# Mutating a minibinder against a bacterial cupin

The target, a bacterial Cupin 2 conserved barrel domain-containing protein, offers a chemically mixed site. A strand with backbone groups available for pairing lies beside hydrophobic side chains and largely polar loops. A binder must cover the greasy parts while compensating any polar group it deprives of water.

Target sequence: MKEIEFIQTARQTIAIIIRASYSPRETTFISPNTHEQQVGFVVYPAQGYIQAHKHVPIERHIKSTSETLVVRKGRAEALLYDDNQELIAERILELGDILVLVSGGHGFRMLEDTVLLEIKQGPYTSLAEKEHFQ

Starting binder, 86 residues: SLTFEITITDAQEEIARKAAAEYFKEHPNVKLEVSFEEEDGEKVVVINIGGDSTNNEASAFMQFIIERIYKEDPNAKNIDVNFLDR

In silico complex, binder last:
């Protein structure tokens, strides 16, 4: 079964879908290094140890508002669009599925009462960050 | 090892092979392992992400192949790209 799918156009990655069944045996990074949001799995056995550390501050210039969604309850249909606002994929997301939104446009149709955990580029601004087209 | 797999049609194979050759000619120092394989009757471009190669190099190559397929095959749509551990 294909557990990780990249939704691609001729010019870019629109989204990455990671199914709830995906459980790598080793630490695995999914996102290409150029993506402004990096998504991966950190894997350790019981009694494993990650040495205490902090991240050195680094100045980054980020233009996109990428986000990651995790289905915490219910089912949703993700509608994925290219930069010309053309629908290019429809995917049903089940409990535990992860959707990484990289570029293009998106919408959702909830198939049940649904809770999505949203992790999104910040900080929050007072500027309008959304443009609706349907 | 981690790979991108691009599933392509028979009609797209020559396009992908030509694009790959052009890419490596333009980037002679790139160290990517790329193979053209057949899995369950489908043709796939397999792009290894391994050793010291970067995800940037693999992702750039993958996008280049996909762009050339879309440009040169008027029937191209919904090209499947999968990321997996082989």
């Amino acid at each position: 079964m294909k557990e990780i799918e990249f939704i691609q156009t001729a010019r870019q990655t629109i989204a990455i879908i990671i199914r709830a069944s995906y459980s790598p045996r080793e630490t695995t990074f999914i996102s290409p290094n150029t993506h402004e949001q990096q998504v991966g799995f950190v894997v350790y056995p019981a009694q494993g140890y990650i040495q205490a550390h902090k991240h050195v501050p680094i100045e980054r210039h980020i233009k996109s508002t990428s986000e990651t969604l995790v289905v915490r309850k219910g089912r949703a249909e993700a509608l994925l669009y290219d930069d010309n606002q053309e629908l290019i994929a429809e995917r049903i997301l089940e409990l535990g599925d992860i959707l990484v939104l990289v570029s293009g446009g998106h919408g959702f149709r909830m198939l049940e009462d649904t809770v999505l955990l949203e992790i999104k580029q910040g900080p929050y601004t007072s500027l309008a960050e959304k443009e609706h087209f349907q | 090892s981690l790979t991108f797999e691009i599933t392509i049609t028979d009609a797209q194979e020559e396009i992908a092979r030509k694009a790959a050759a052009e890419y490596f000619k333009e980037h002679p120092n790139v160290k990517l392992e790329v193979s053209f394989e057949e899995e369950d009757g489908e043709k796939v471009v397999v792009i290894n992400i391994g050793g010291d190669s970067t995800n940037n190099e693999a992702s750039a190559f993958m996008q280049f192949i996909i762009e050339r397929i879309y440009k040169e095959d008027p029937n191209a749509k919904n090209i499947d790209v999968n990321f997996l551990d082989r």

All structures and binding effects described here, however plausible, are computed predictions and have not been measured.

In the starting model, the binder's fourth strand pairs with the target strand carrying Ile4 and Phe6. Its second helix lies across target Gln8 and the loops around Ala10 and Pro32, and its first strand touches target Phe6 and Thr28. Each mutant is made from the running best, initially this design, and compared with it.

## Asparagine 56 to tyrosine and glutamine 63 to arginine

Changing asparagine 56 to tyrosine and glutamine 63 to arginine is predicted to impair binding severely. The original helix residues hydrogen-bond to the target backbone at Asn33 and Ala10, respectively. The mutant cannot be placed reliably on the target. Larger side chains may not fit so close to the backbone, but neither mutation can be singled out.

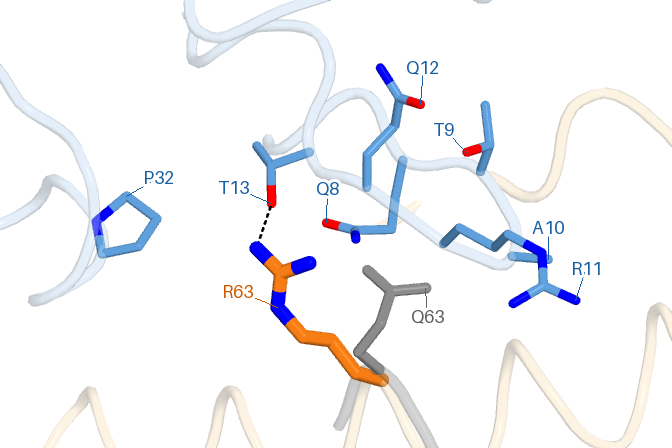
Glutamine 63 to arginine near target Gln8 and Ala10, with the old side chain gray, the new one orange and target residues blue. Here and below, any dashes link polar atoms that lie close in one sampled model; the text goes by what most predictions agree on, which may be fewer bonds.

## Asparagine 55 to tyrosine

With asparagine 55 changed to tyrosine, the mutant comes out far behind in the prediction. Binder Asn55, on the second helix, only grazes target Phe29, Ser31 and Pro32, yet the mutant has no dependable bound structure. Such light contacts do not explain so large a loss.

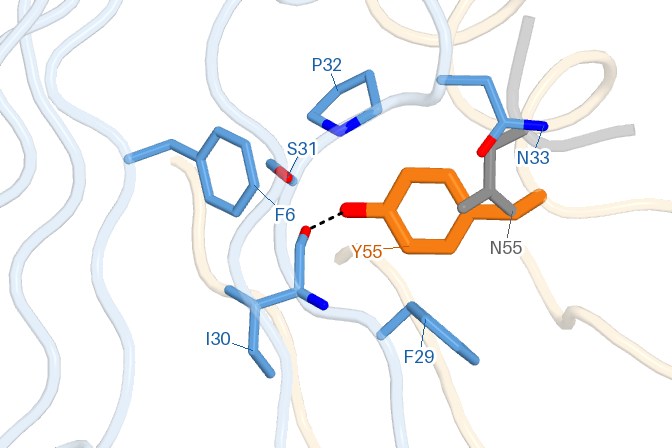
Asparagine 55 to tyrosine, beside target Phe29, Ser31 and Pro32.

## Valine 81 to leucine

Mutating valine 81 to leucine is expected to hurt badly. Binder Val81, in the fourth strand, pairs its backbone with target Phe6 and rests against Phe6 and Gln8. With leucine, the binder's placement becomes uncertain. Valine is compact and branches next to the backbone, which suits strands, so shape probably matters here as well as hydrophobicity.

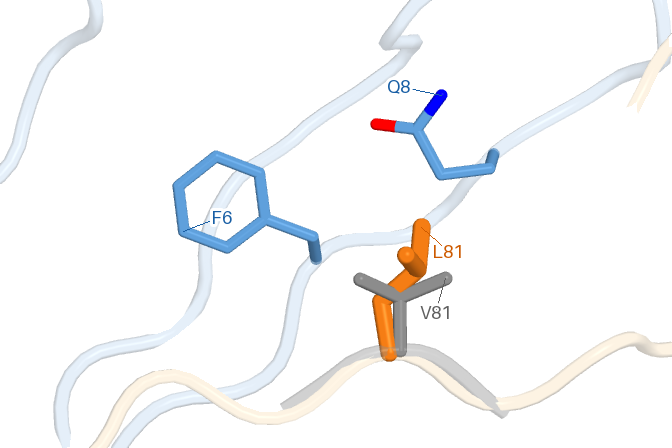
Valine 81 to leucine, overlaid on the earlier design's pose, with target Phe6 and Gln8.

## Methionine 62 to alanine

For methionine 62 to alanine, the predicted effect is strongly negative. Binder Met62 reaches from the second helix to lie against target Gln8, and the mutant yields no convincing complex. Shortening that long, flexible side chain to a methyl group plausibly leaves a gap.

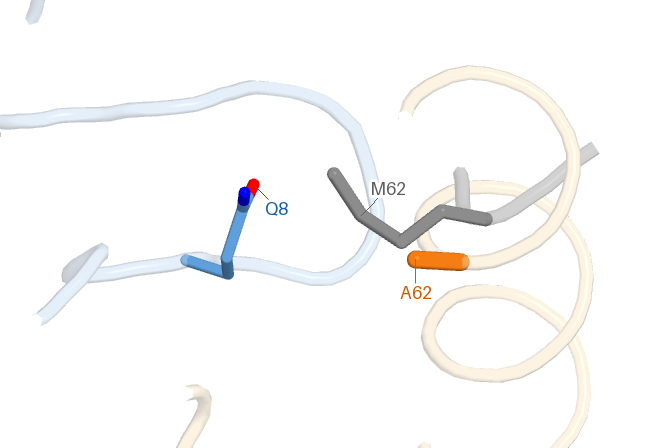
Methionine 62 to alanine, next to target Gln8.

## Tyrosine 70 to histidine

Changing tyrosine 70 to histidine is expected to reduce affinity sharply. Farther along the same helix, Tyr70 covers target Thr9 and Ala10. Histidine's smaller, more polar ring may cover this loop less well, although there is no trustworthy bound model to confirm it.

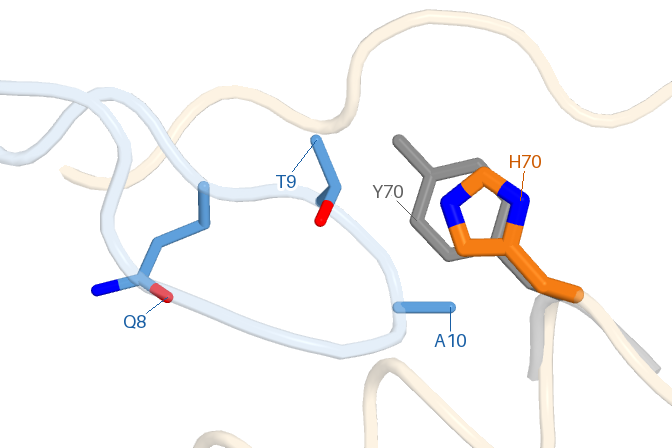
Tyrosine 70 to histidine, with target Gln8, Thr9 and Ala10.

## Aspartate 80 to lysine

Mutating aspartate 80 to lysine is predicted to improve binding greatly. Asp80, in a binder loop, holds its negative charge close to that of target Glu5. The positive lysine only brushes Glu5, so the gain probably owes more to relieved repulsion than to a new bond. Lys80 is carried forward in the running best.

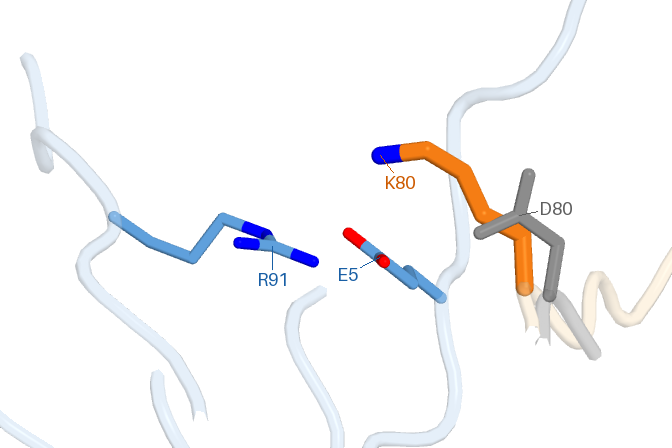
Aspartate 80 to lysine, with target Glu5 and Arg91.

## Asparagine 55 to phenylalanine

The mutant taking asparagine 55 to phenylalanine comes out behind in the prediction. In the running best, Asn55 rests on target Pro32. The ring instead meets target Phe6, Ile30 and Ser31, while binder Asn56 gains a hydrogen bond to target Asn33. These contacts look favorable and leave the loss unexplained.

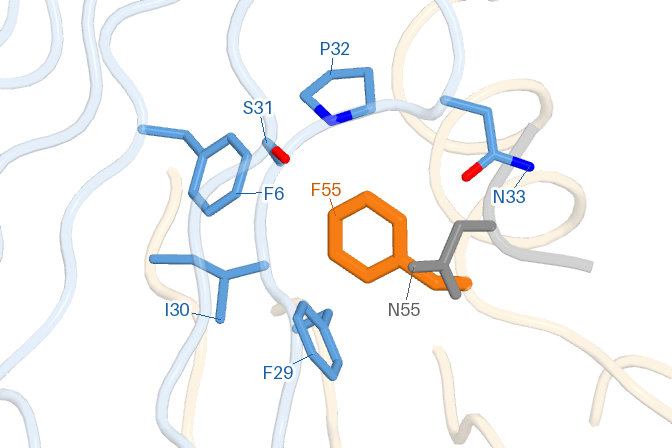
Asparagine 55 to phenylalanine, among target Phe6, Ile30, Ser31 and Pro32.

## Phenylalanine 83 to serine

Changing phenylalanine 83 to serine is predicted to impair binding heavily. Binder Phe83, in the fourth strand, pairs its backbone with target Ile4 and sets its ring against Ile4, Phe6 and Ile30. The mutant finds no well-defined position. Serine retains the backbone groups, so the missing hydrophobic ring is the likely cause.

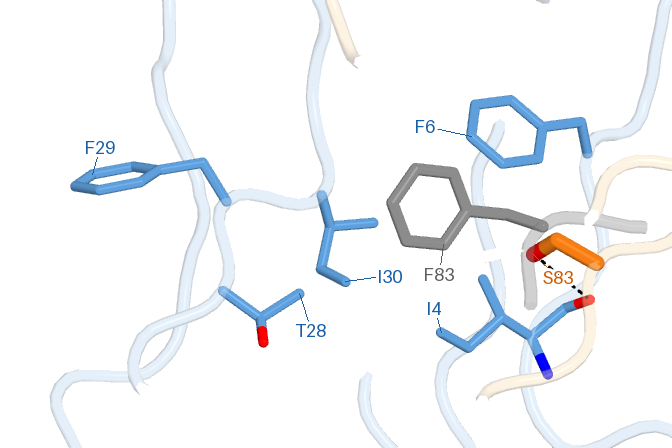
Phenylalanine 83 to serine, facing target Ile4, Phe6 and Ile30.

## Methionine 62 to glycine and glutamine 63 to asparagine

Together, methionine 62 to glycine and glutamine 63 to asparagine are expected to hurt greatly. In the running best, Met62 lies against target Gln8. Binder Gln63 now hydrogen-bonds to target Gln8 and the backbone of Thr9, Ala10 and Gln12, and also contacts Arg11 and Gln12. No reliable complex emerges for the mutant. Glycine tends to loosen helices and asparagine shortens the amide's reach, so either could contribute.

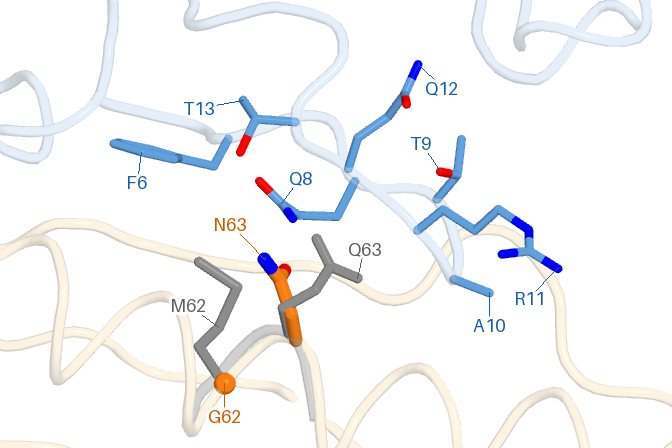
Methionine 62 to glycine and glutamine 63 to asparagine, overlaid on the earlier pose, with target Gln8 through Thr13.

## Serine 53 to lysine

For serine 53 to lysine, the predicted effect is essentially neutral. Neither side chain keeps up a contact with the target from this binder loop, which probably explains why the added charge matters little. The running best retains serine.

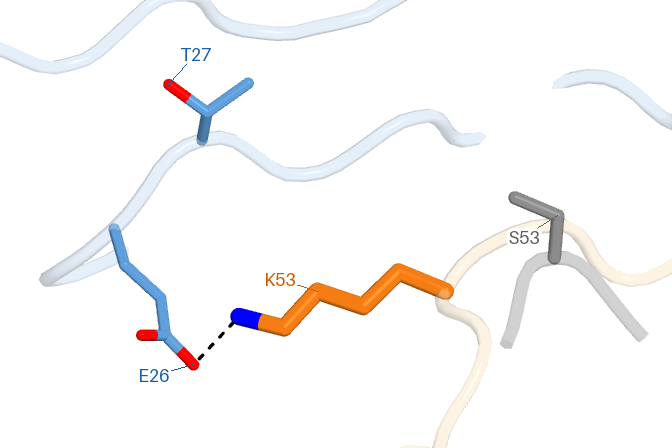
Serine 53 to lysine, with the old binder overlaid on the new pose, and target Glu26 and Thr27.

## Glutamine 63 to glutamate and phenylalanine 83 to tyrosine

Combining glutamine 63 to glutamate with phenylalanine 83 to tyrosine is expected to reduce affinity drastically. The mutant's bound arrangement is unresolved. Glutamate cannot donate hydrogen bonds to the target loop as glutamine can, and tyrosine would bring a hydroxyl toward hydrophobic target Ile4, Phe6 and Ile30. Their separate costs are unknown.

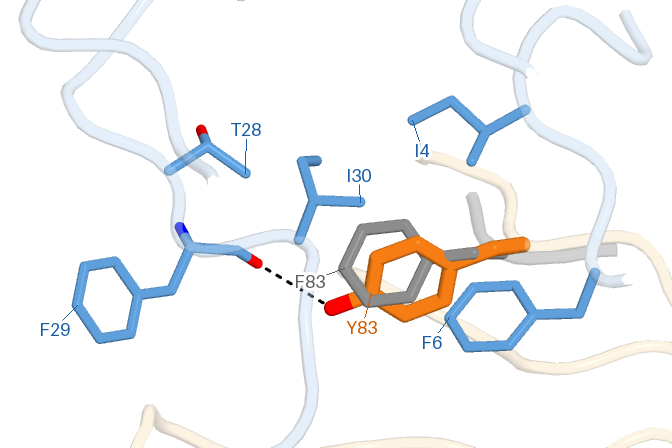
Phenylalanine 83 to tyrosine, near target Ile4, Phe6 and Ile30.

## Glutamine 63 to asparagine and valine 81 to tyrosine

Changing glutamine 63 to asparagine and valine 81 to tyrosine puts the mutant far behind in the prediction. It has no credible placement on the target. The shorter amide may miss the target loop around Ala10, the bulky ring may crowd target Phe6 and Gln8, or both.

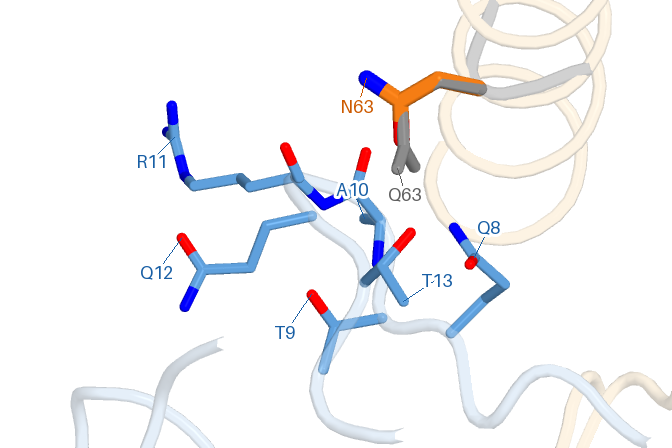
Glutamine 63 to asparagine, overlaid on the earlier pose, beside target Gln8 through Thr13.

## Asparagine 56 to leucine

Mutating asparagine 56 to leucine is predicted to impair binding severely. Binder Asn56 nestles against target Asn33 and hydrogen-bonds to its backbone, whereas leucine hardly reaches that residue. The side chains are similar in size, which points to the lost polar group as the cause.

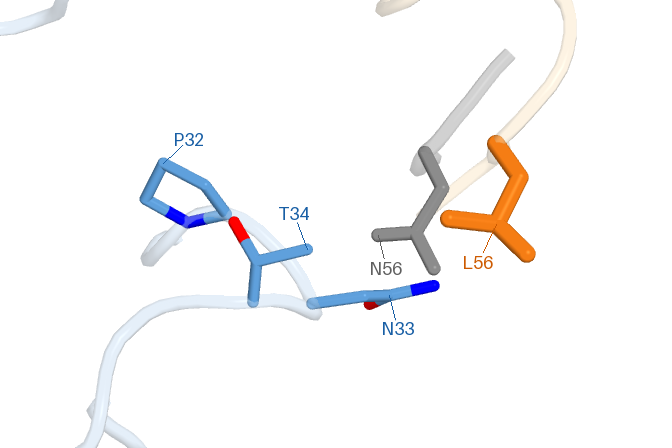
Asparagine 56 to leucine, with target Pro32, Asn33 and Thr34.

## Asparagine 56 to serine and glutamine 63 to glutamate

For asparagine 56 to serine with glutamine 63 to glutamate, the predicted effect is negative. Binder Ser56 preserves the contact and backbone hydrogen bond with target Asn33 and adds a bond to its side chain. Binder Glu63 loses the glutamine's network and merely skims target Gln8 and Thr13. That makes glutamate the likelier cause, though it is not tested alone.

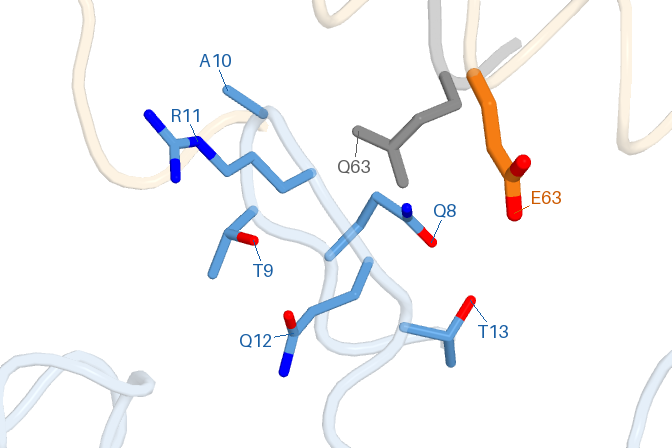
Glutamine 63 to glutamate, alongside target Gln8 through Thr13.

## Valine 81 to arginine

Changing valine 81 to arginine is expected to hurt a great deal. A long, charged side chain replaces the compact one against target Phe6 and Gln8, and the binder's position becomes doubtful. Taken with the leucine and tyrosine mutants, this suggests there is little spare room beside the paired strands.

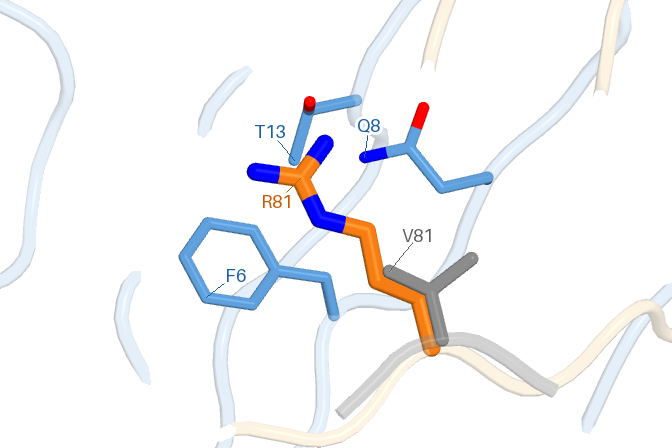
Valine 81 to arginine, near target Phe6, Gln8 and Thr13.

## Leucine 2 to proline and threonine 7 to asparagine

The pairing of leucine 2 to proline with threonine 7 to asparagine comes out behind in the prediction. Both lie in the binder's first strand. Proline gives up leucine's contact with target Thr28, and position 7 has no lasting target contact either way. Binder Asp85 gains a hydrogen bond to Thr28, apparently too little compensation. Both new residues suit strands less well, so the fold may also suffer.

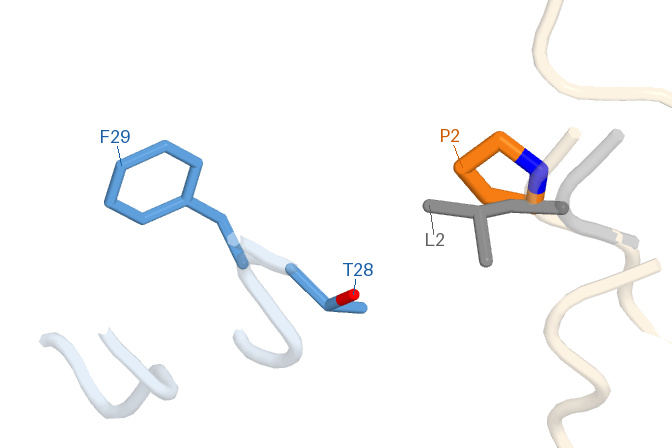
Leucine 2 to proline, with target Thr28 and Phe29.

## Serine 59 to tyrosine

Mutating serine 59 to tyrosine is expected to enhance affinity. From the second helix, Ser59 contacts only target Pro32. Tyrosine keeps that contact, extends to target Phe6 and hydrogen-bonds to Thr13 and His35. A ring with a polar tip seems well matched to this mixed surface, even though binder Asn55 loses its packing against Pro32 and binder Gln63 lets go of target Gln12. Tyr59 joins Lys80 in the running best.

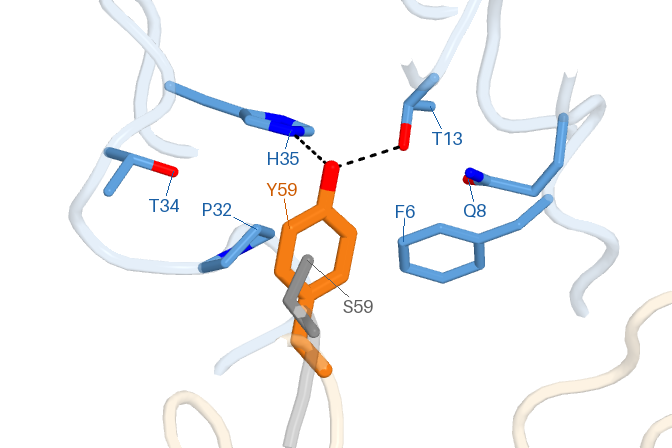
Serine 59 to tyrosine, among target Phe6, Thr13, Pro32 and His35.

## Glutamate 67 to aspartate

Changing glutamate 67 to aspartate is predicted to impair binding. Glu67, on the second helix, lightly touches target Ala10 and Arg11, while aspartate grazes only Ala10. The charge is unchanged, so the shorter side chain probably holds it too far from the positive arginine.

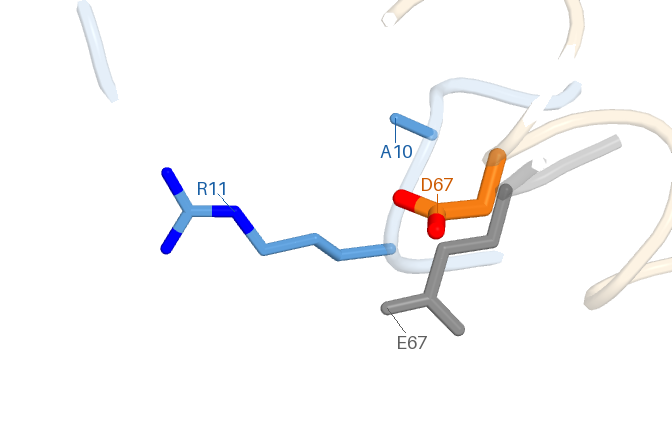
Glutamate 67 to aspartate, beside target Ala10 and Arg11.

## Leucine 2 to lysine and asparagine 55 to phenylalanine

With leucine 2 changed to lysine and asparagine 55 to phenylalanine, the mutant comes out ahead in the prediction. Binder Lys2 still lies against target Thr28 and adds a salt bridge to Glu26. Position 55 trades a hydrogen bond to the backbone of target Phe29 for packing against Ile30, Ser31 and Pro32. Elsewhere, binder Asp85 gains packing and a hydrogen bond with target Tyr22, while binder Glu5 and Glu39 lose salt bridges to the target's own Lys2.

Phe55 alone is unfavorable in the earlier design, so either the lysine supplies the gain or the ring fits better in its new surroundings, which include Tyr59. Both mutations are kept.

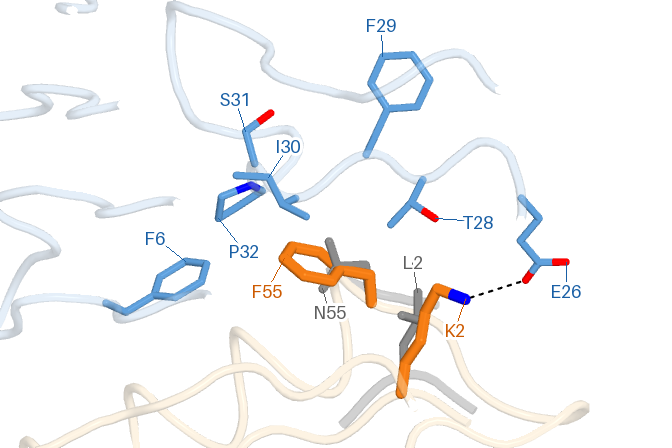
Leucine 2 to lysine and asparagine 55 to phenylalanine, with target Glu26, Thr28, Ile30, Ser31 and Pro32.

## What this target wants from a binder

The best design overall combines leucine 2 to lysine, asparagine 55 to phenylalanine, serine 59 to tyrosine and aspartate 80 to lysine. It comes out far ahead of the start in the prediction, with a confidently modelled interface.

Final sequence: SKTFEITITDAQEEIARKAAAEYFKEHPNVKLEVSFEEEDGEKVVVINIGGDSTFNEAYAFMQFIIERIYKEDPNAKNIKVNFLDR

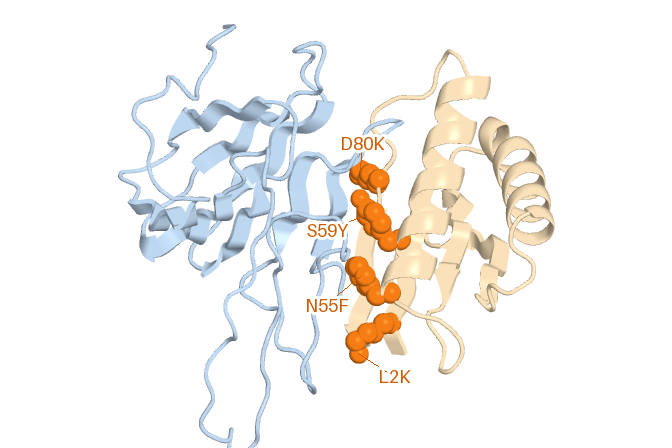
The final complex, with the target pale blue, the binder pale orange and side chains that differ from the start as orange spheres.

The predictions favor a binder strand paired with target Ile4 and Phe6, carrying a compact valine at 81 and a phenylalanine at 83. Along the helix, they favor substantial side chains over target Gln8 and Ala10, supplied by Met62 and Tyr70. Binder Phe4 and Ile66 also contribute packing but are untested.

At the polar loops, the preferred binder residues have both suitable chemistry and sufficient reach: a small hydrogen-bonding side chain at 56 for target Asn33, tyrosine at 59 for Thr13 and His35, and probably glutamine at 63, which is only ever changed alongside another position. The value of phenylalanine at 55 remains uncertain.

The favored charges complement their neighbors. Binder Lys80 replaces an acid near target Glu5, while in the final model binder Lys2 and Glu67 form salt bridges with target Glu26 and Arg11, respectively. The predictions argue against a negative charge at binder position 80, extra bulk at 81, a purely hydrophobic side chain at 56, and smaller residues at 62, 67, 70 or 83.